A tryptophan on one of the target's helices offers a binder the largest ring system of any amino acid, with a leucine right beside it. It belongs to an acetyl-CoA sensor PanZ family protein from Oceanospirillales, and the binder modelled against it was a 115-residue nanobody. Every structure and binding effect described here is a computational prediction, not a measurement.

Target sequence: MPVIVEHIHNPTADDQNDLTKTYNDAPDWLKTAEQAGQWMTDILSSSETALYAGRFNDRLIAAAVVQKSESNWHLVWLNVRSVTRDRCVGRRIISELQRMANEHDCSLSAEKPADQQVVEKFPSYLKELMAY

Starting nanobody: QVQLVESGGGLVQAGGSLRLSCAASGFTYRPFAMAWYRQAPGKEREWVAAINTIGGSTKYADSVKGRFTISRDNAKNTVYLQMNSLKPEDTAVYYCYVLNGGGYWGQGTQVTVSA

Here is the predicted structure of the unmutated complex.
């Protein structure tokens, strides 16, 4: 079963539940809002940001946030649920975001983390997106 | 080059106040979120407060709620931590953190609260 990457505009109640689990499962450094609902509202209400999610067997199992500009989509948040976490899901999300960005005549980028140990744990395809 | 410069640390008596600043520069894109962490001697670095740049939502650790206030100047990419009613337990090195896809850390500023 492939993971389908979707732009989330108005999540259903079931999708909100899945996105909540994805947020709560993220490392603490990715959890900058008190609750997942605040995180979702901030992203969905802003014209600068877009929420994408990976769907597998009708369930959302990953989420990504991009900041969009005229020529670039900047990946600012990514997490794959721990129960389904593997490199294939993360790679699929990035691959589909690249395709979608290219369809809008945009590039996809990510900022390099200052913590080298975090960088070394990233899959090679993510490392190539990071600005060195 | 990405730089996070913390300032405003120092020595203060219990019950006093300090204001920390963190100026972020060298990012191609506006940071998604900024936060403060702290690390006391012999302990792990712990999260203190965070703010989203897009919605302004804030989050505080229970140990600082009501005493600390995080705020931000988006035009300057600067985040502040107003620390009131300081306690000796707040003694730590305070680190600025920026989330922008990956995470970035400042070098820290020492806060020492004397009894």

Residues are numbered sequentially along each chain, not by an antibody scheme. At the start, the nanobody's CDR3 touched that tryptophan and leucine, the target's Trp29 and Leu30, and reached the loop around Glu111. CDR1 lay against the target's strands, while CDR2 met the helix carrying Asp42. Each variant was built on the best design so far, called the baseline, and compared with it.

## Variant 1: A50H/I54R

Predicted binding deteriorated sharply after A50H/I54R. In the binder's CDR2, Ala50 had rested against the target's Thr32, and Ile54 against Thr49. The variant had no reliable placement on the target, so its new contacts are unknown. Histidine may have crowded a spot suited to a methyl group, or arginine's charge may have been a poor substitute for a hydrophobic contact. The pair could not separate these possibilities.

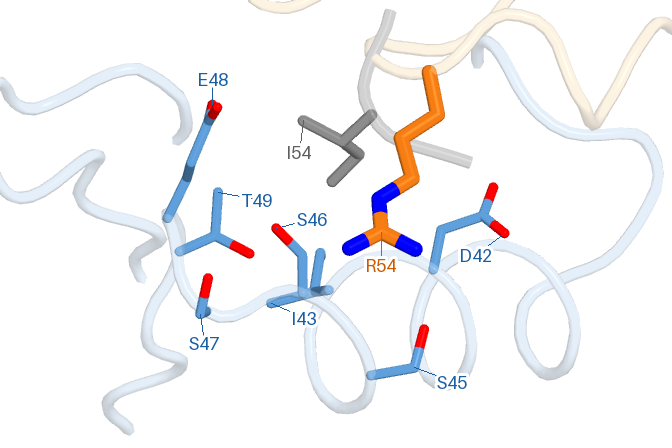
I54R laid onto the baseline pose near Asp42, Ile43 and Thr49, with the old side chain gray, the new one orange and the target's residues blue. The close-ups each come from a single predicted structure, whose polar contacts are dashed; the discussion ignores those that don't recur across predictions.

## Variant 2: I54T

I54T, within the binder's CDR2, strongly disfavored binding in the prediction. Threonine branches like isoleucine, but it is shorter and carries a hydroxyl. No dependable pose emerged to show what became of the contact with the target's Thr49. Since this replacement came alone, it suggests that the position benefits from isoleucine's nonpolar bulk.

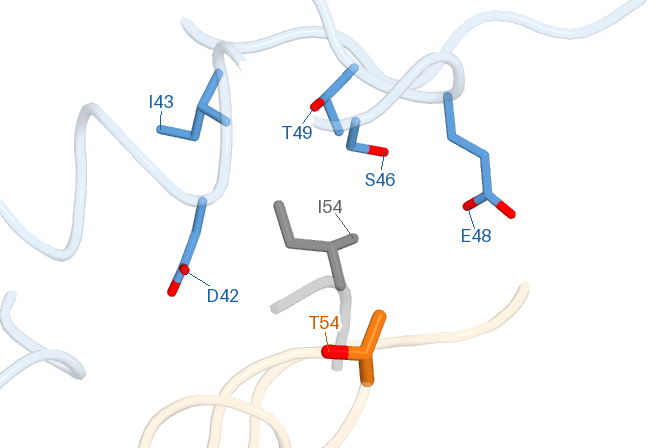
I54T laid onto the baseline pose, with the target's Asp42, Ile43, Ser46 and Thr49.

## Variant 3: A33P/N52F

I'd call A33P/N52F a heavy loser for predicted binding. The binder's Ala33, in CDR1, had touched the target's Thr32, while Asn52, in CDR2, had hydrogen-bonded to Asp42. The modelled complex was too uncertain to interpret. Proline restricts the backbone and removes its amide hydrogen, and phenylalanine puts a large ring where a small polar group had been. Either could have upset the fit.

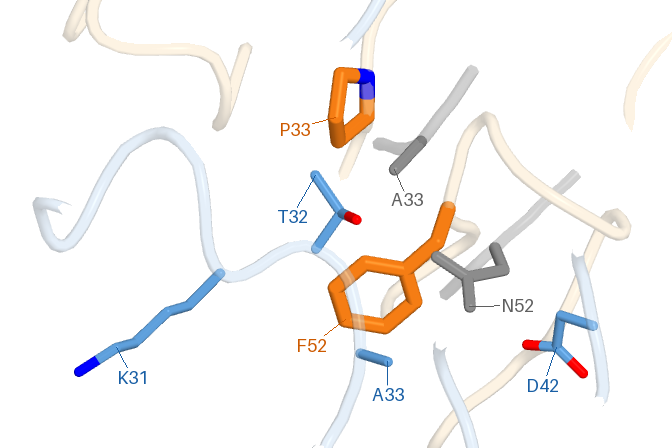
A33P/N52F beside the target's Lys31, Thr32, Ala33 and Asp42.

## Variant 4: N52L/G102A

Think of N52L/G102A as a large upgrade to predicted binding. The binder's Leu52 gave up asparagine's hydrogen bond to the target's Asp42 and instead nestled against Trp39 and Asp42. That aspartate still had a polar partner in the binder's Ser57, which gained a backbone hydrogen bond to it. In CDR3, Gly102 had only grazed the target's Glu111 and Pro113, whereas Ala102 made contact with Phe122.

Leucine is close to asparagine in shape but better suited to an aromatic neighbor, and alanine adds a methyl group while limiting loop flexibility. Both plausibly helped, though neither was tested alone. The pair was carried forward as the new baseline.

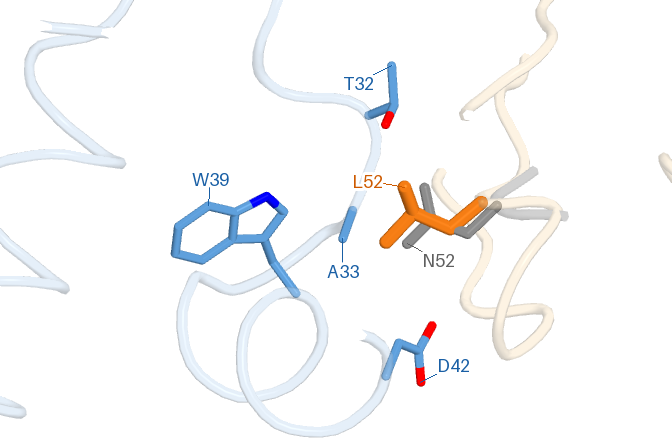
N52L among the target's Thr32, Ala33, Trp39 and Asp42.

## Variant 5: L99Y

L99Y, applied to this baseline, yielded a much tighter predicted binder. Leu99, in CDR3, had leaned on the target's Trp29 and Leu30. Tyrosine kept those contacts, reached Val76 as well, and hydrogen-bonded to that residue's backbone. Its chemistry seems well matched to the spot, with a ring for the hydrophobic side chains and a hydroxyl for the strand beyond them.

CDR1 shifted its contacts too. The binder's Arg30 settled against the target's Glu48 and Gln67, and Phe32 also met Gln67, while Phe27 and Thr28 lost their hold on Glu111. L99Y joined N52L/G102A in the baseline.

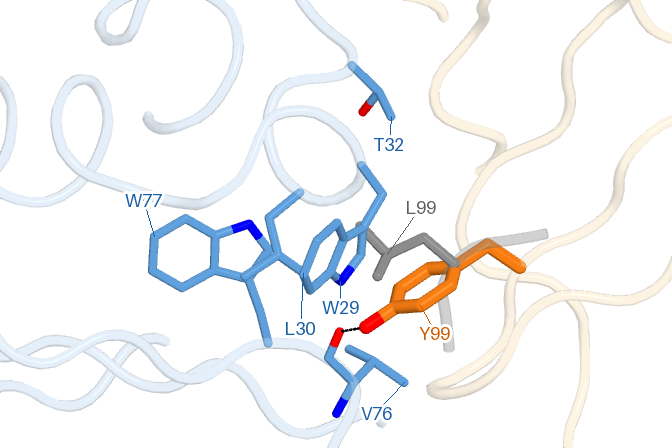
L99Y with the target's Trp29, Leu30, Thr32, Val76 and Trp77.

## Variant 6: L52Q/G55Y

Modelled binding fell steeply after L52Q/G55Y. In the binder's CDR2, Leu52 had lain against the target's Trp39 and Asp42, and Gly55 had just brushed Asp42. The variant could not be placed with any certainty. Glutamine returned a polar group to the tryptophan's neighborhood, and tyrosine may have been too bulky or too constrained to replace a loop glycine. The blame could lie with either.

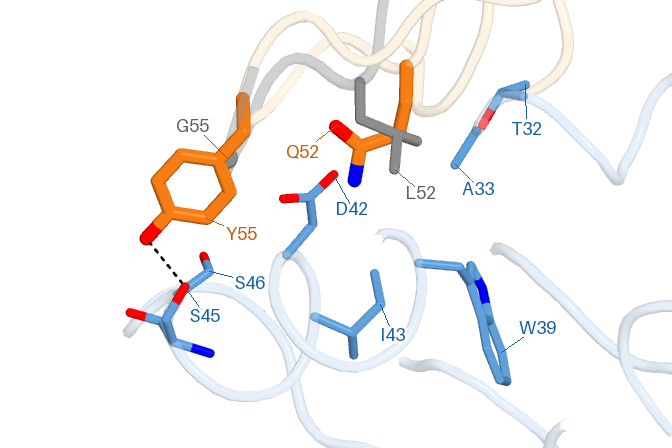
L52Q/G55Y near the target's Trp39, Asp42, Ile43 and Ser46.

## Variant 7: K59I

K59I in CDR2 was predicted to work strongly against binding. The binder's Lys59 had stretched along the target's Thr32, Ala33 and Glu34 and hydrogen-bonded to the backbone of Lys31. No trustworthy pose was found with isoleucine. Lysine probably suited this loop because its long chain supplies contact surface and ends in a charged donor, which the shorter, branched isoleucine lacks.

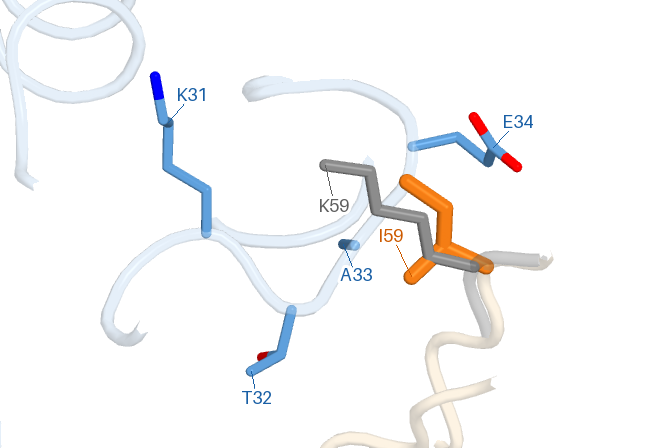
K59I laid onto the baseline pose beside the target's Lys31, Thr32, Ala33 and Glu34.

## Variant 8: Y29W/F32L

I'd count Y29W/F32L as a major loss for expected binding. In CDR1, the binder's Tyr29 had rested on the target's His74, and Phe32 had sat among Ile43, Val65, Gln67 and Val76. The variant's position on the target was unresolved. Leucine may have underfilled the largely hydrophobic space that held the phenyl ring, or tryptophan may have been too wide beside the histidine.

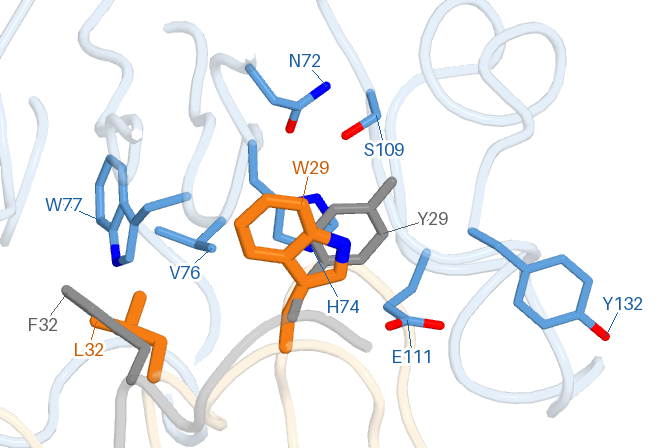
Y29W/F32L with the target's Asn72, His74, Val76 and Trp77.

## Variant 9: L52F/Y99I

Think of L52F/Y99I as a steep downgrade in predicted binding. The binder's Leu52 had contacted the target's Trp39 and Asp42, and Tyr99 had spanned Trp29, Leu30 and Val76. No convincing pose remained. Isoleucine cannot supply tyrosine's hydrogen bond to the Val76 backbone, and phenylalanine may be oversized at position 52. Phenylalanine there had now appeared in two poor variants, but both carried a second replacement, so that evidence is only suggestive.

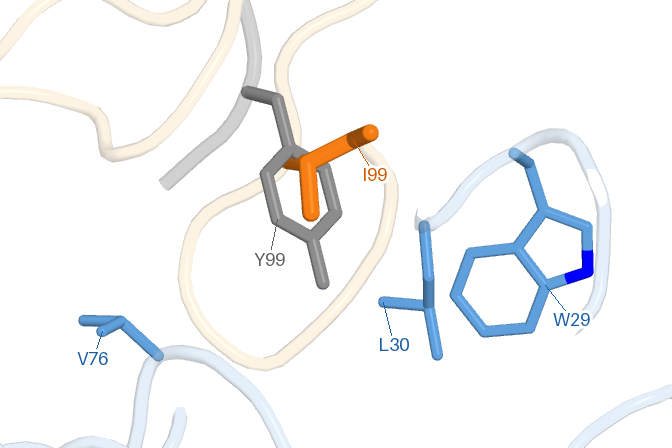
Y99I facing the target's Trp29, Leu30 and Val76.

## Variant 10: R30L

Applied to the baseline, R30L gave a far looser binder in the model. Arg30, in CDR1, had formed a salt bridge with the target's Glu48 and a hydrogen bond to its backbone. It had also lain against Gln67 and bonded to it through its own backbone. The leucine variant lacked a credible pose, and the likely cost was a nonpolar side chain that could not answer the glutamate's charge.

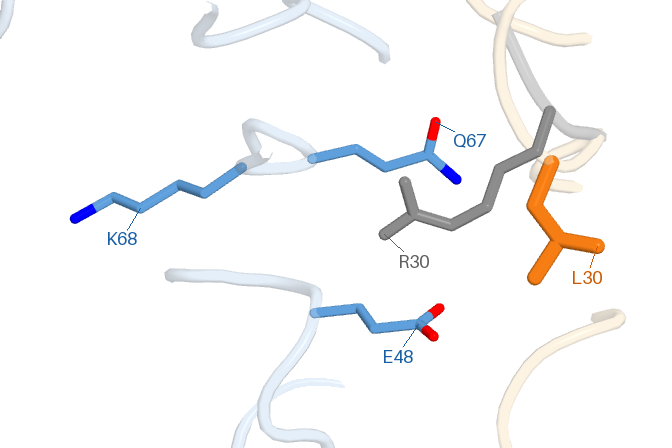
R30L near the target's Glu48, Gln67 and Lys68.

## Variant 11: T58Q/Y99A

Computed binding worsened greatly after T58Q/Y99A. In CDR2, Gln58 kept threonine's backbone-to-backbone hydrogen bond with the target's Glu34. In CDR3, Ala99 lost tyrosine's contacts with the target's Trp29, Leu30 and Val76 and touched Glu111 instead. The binder's Ser57 gained contact with the target's Ala33, but Arg30 no longer lay against Glu48 or Gln67, and Phe32 also left Gln67. The contacts point toward the missing tyrosine as the main cause, although the pair does not isolate it.

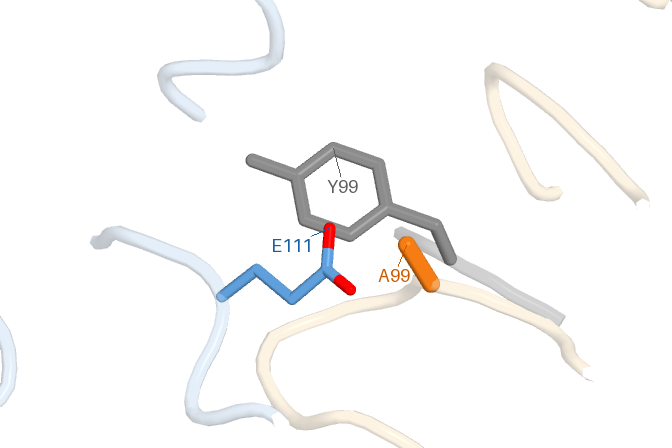
Y99A and the target's Glu111, with the old binder laid onto the new pose.

## Variant 12: G101W

G101W in the binder's CDR3 disfavored predicted binding, though less severely than the preceding variant. Gly101 had only skimmed the target's Leu75, Val76 and Glu111. Tryptophan reached a hydrophobic cluster of Leu75, Trp77, Leu78, Phe122, Leu126 and Met130, and the binder's Phe32 gained contact with Trp77.

Meanwhile, the binder's Arg30 stopped resting against the target's Glu48 and Gln67, and Asn100 lost its backbone hydrogen bond to His74. Making room for the large ring may have displaced interactions worth more than the new ones.

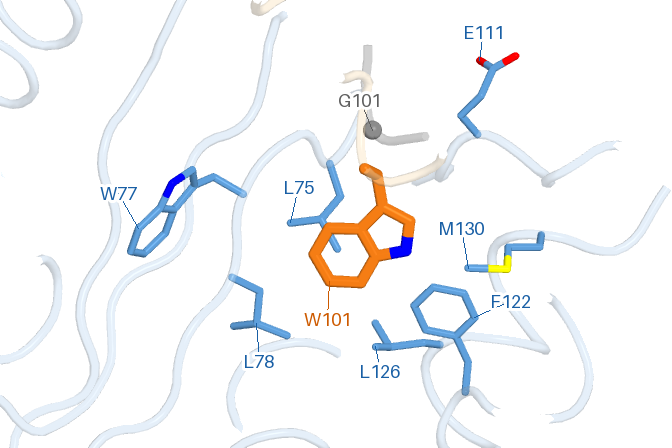
G101W among the target's Leu75, Trp77, Leu78, Phe122, Leu126 and Met130.

## Variant 13: N100S

I'd call N100S a big loser for modelled binding. Asn100, in CDR3, had lain against the target's Glu111 and hydrogen-bonded to it, while its backbone bonded to His74. Serine made only glancing contact in that area, probably because it is too short to replace the amide.

The binder's Tyr29 gained a hydrogen bond to the target's Asn72, and Phe32 met Trp77. However, Arg30 lost its close fit against Glu48 and Gln67, and Ile54 slipped off Ile43.

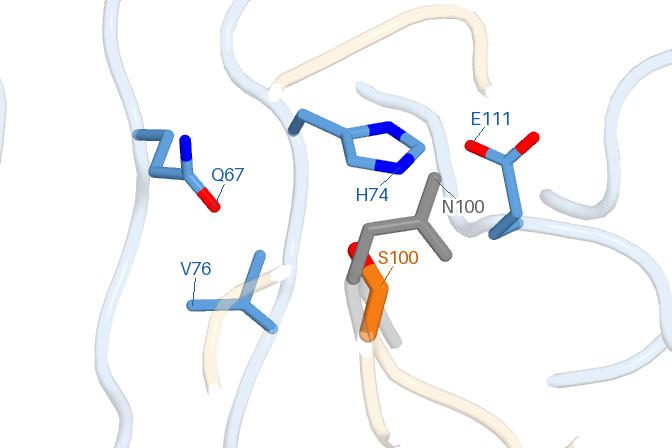
N100S with the target's Gln67, His74, Val76 and Glu111.

## Variant 14: R30Y

Think of R30Y as a large step down in expected binding. The binder's Tyr30 kept the backbone hydrogen bond to the target's Gln67, which needs no particular side chain, but lost all of arginine's interactions with Glu48. A new contact between the binder's Tyr29 and the target's Asn72 did not compensate. Bulk and a hydroxyl apparently could not stand in for a positive charge.

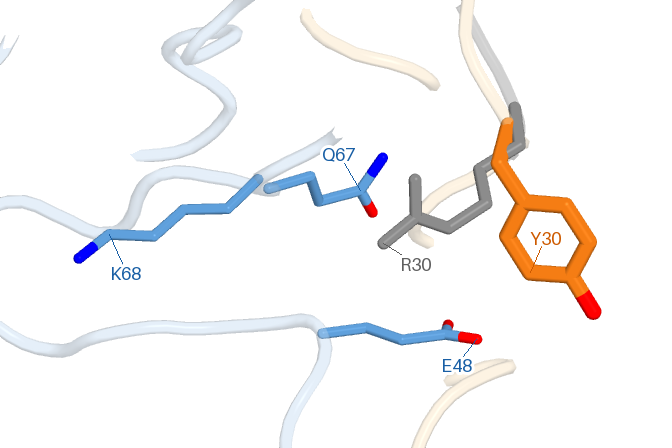
R30Y beside the target's Glu48, Gln67 and Lys68.

## Variant 15: R30G

R30G yielded a much weaker predicted binder. Glycine removed the side chain that had paired with the target's Glu48 and lain along Gln67, and the complex could not be modelled reliably. Aliphatic, aromatic and minimal replacements had all fared badly at this position, consistent with a need for arginine's charge and reach.

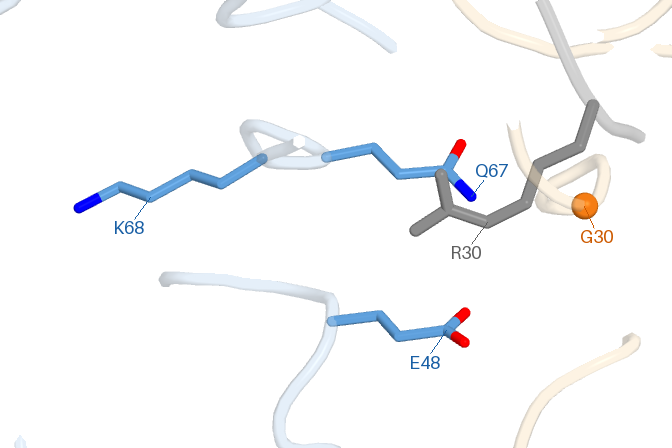
R30G near the target's Glu48, Gln67 and Lys68.

## The resulting nanobody

The best design was variant 5, carrying N52L/L99Y/G102A. Its predicted binding was far better than the starting design's, and its interface was modelled with confidence. In that model, the binder's Ala102 lay against the target's Glu111 and Pro113 rather than Phe122.

Final sequence: QVQLVESGGGLVQAGGSLRLSCAASGFTYRPFAMAWYRQAPGKEREWVAAILTIGGSTKYADSVKGRFTISRDNAKNTVYLQMNSLKPEDTAVYYCYVYNGAGYWGQGTQVTVSA

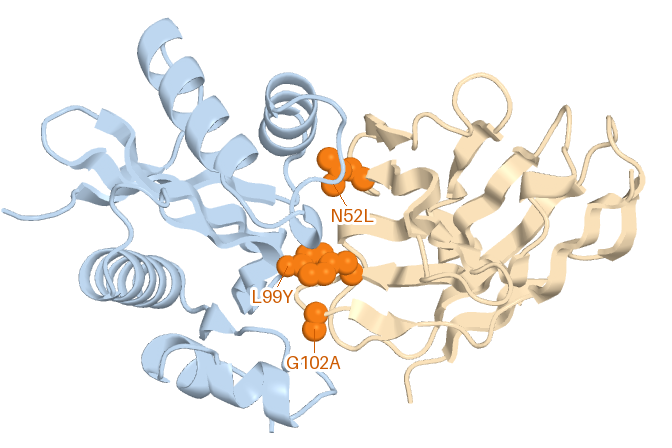
The whole final complex, with the target pale blue, the binder pale orange and the side chains that differ from the start as orange spheres.

## What this target wants

The predictions favor a tyrosine at binder position 99, covering the target's Trp29 and Leu30 while bonding to the Val76 backbone. They also favor side chains with the reach to meet polar partners: Arg30 for the target's Glu48, Lys59 for the Lys31 backbone and Asn100 for Glu111. Position 54 did better with isoleucine than with threonine.

With less certainty, since they were only changed in pairs, the predictions favor leucine at binder position 52 beside the target's Trp39, alanine at 102, and phenylalanine at 32 against Ile43, Val65 and Val76.

They argue against removing the charge at binder positions 30 or 59, shortening 100, or placing tryptophan at 101, where extra hydrophobic contact came with weaker predicted binding.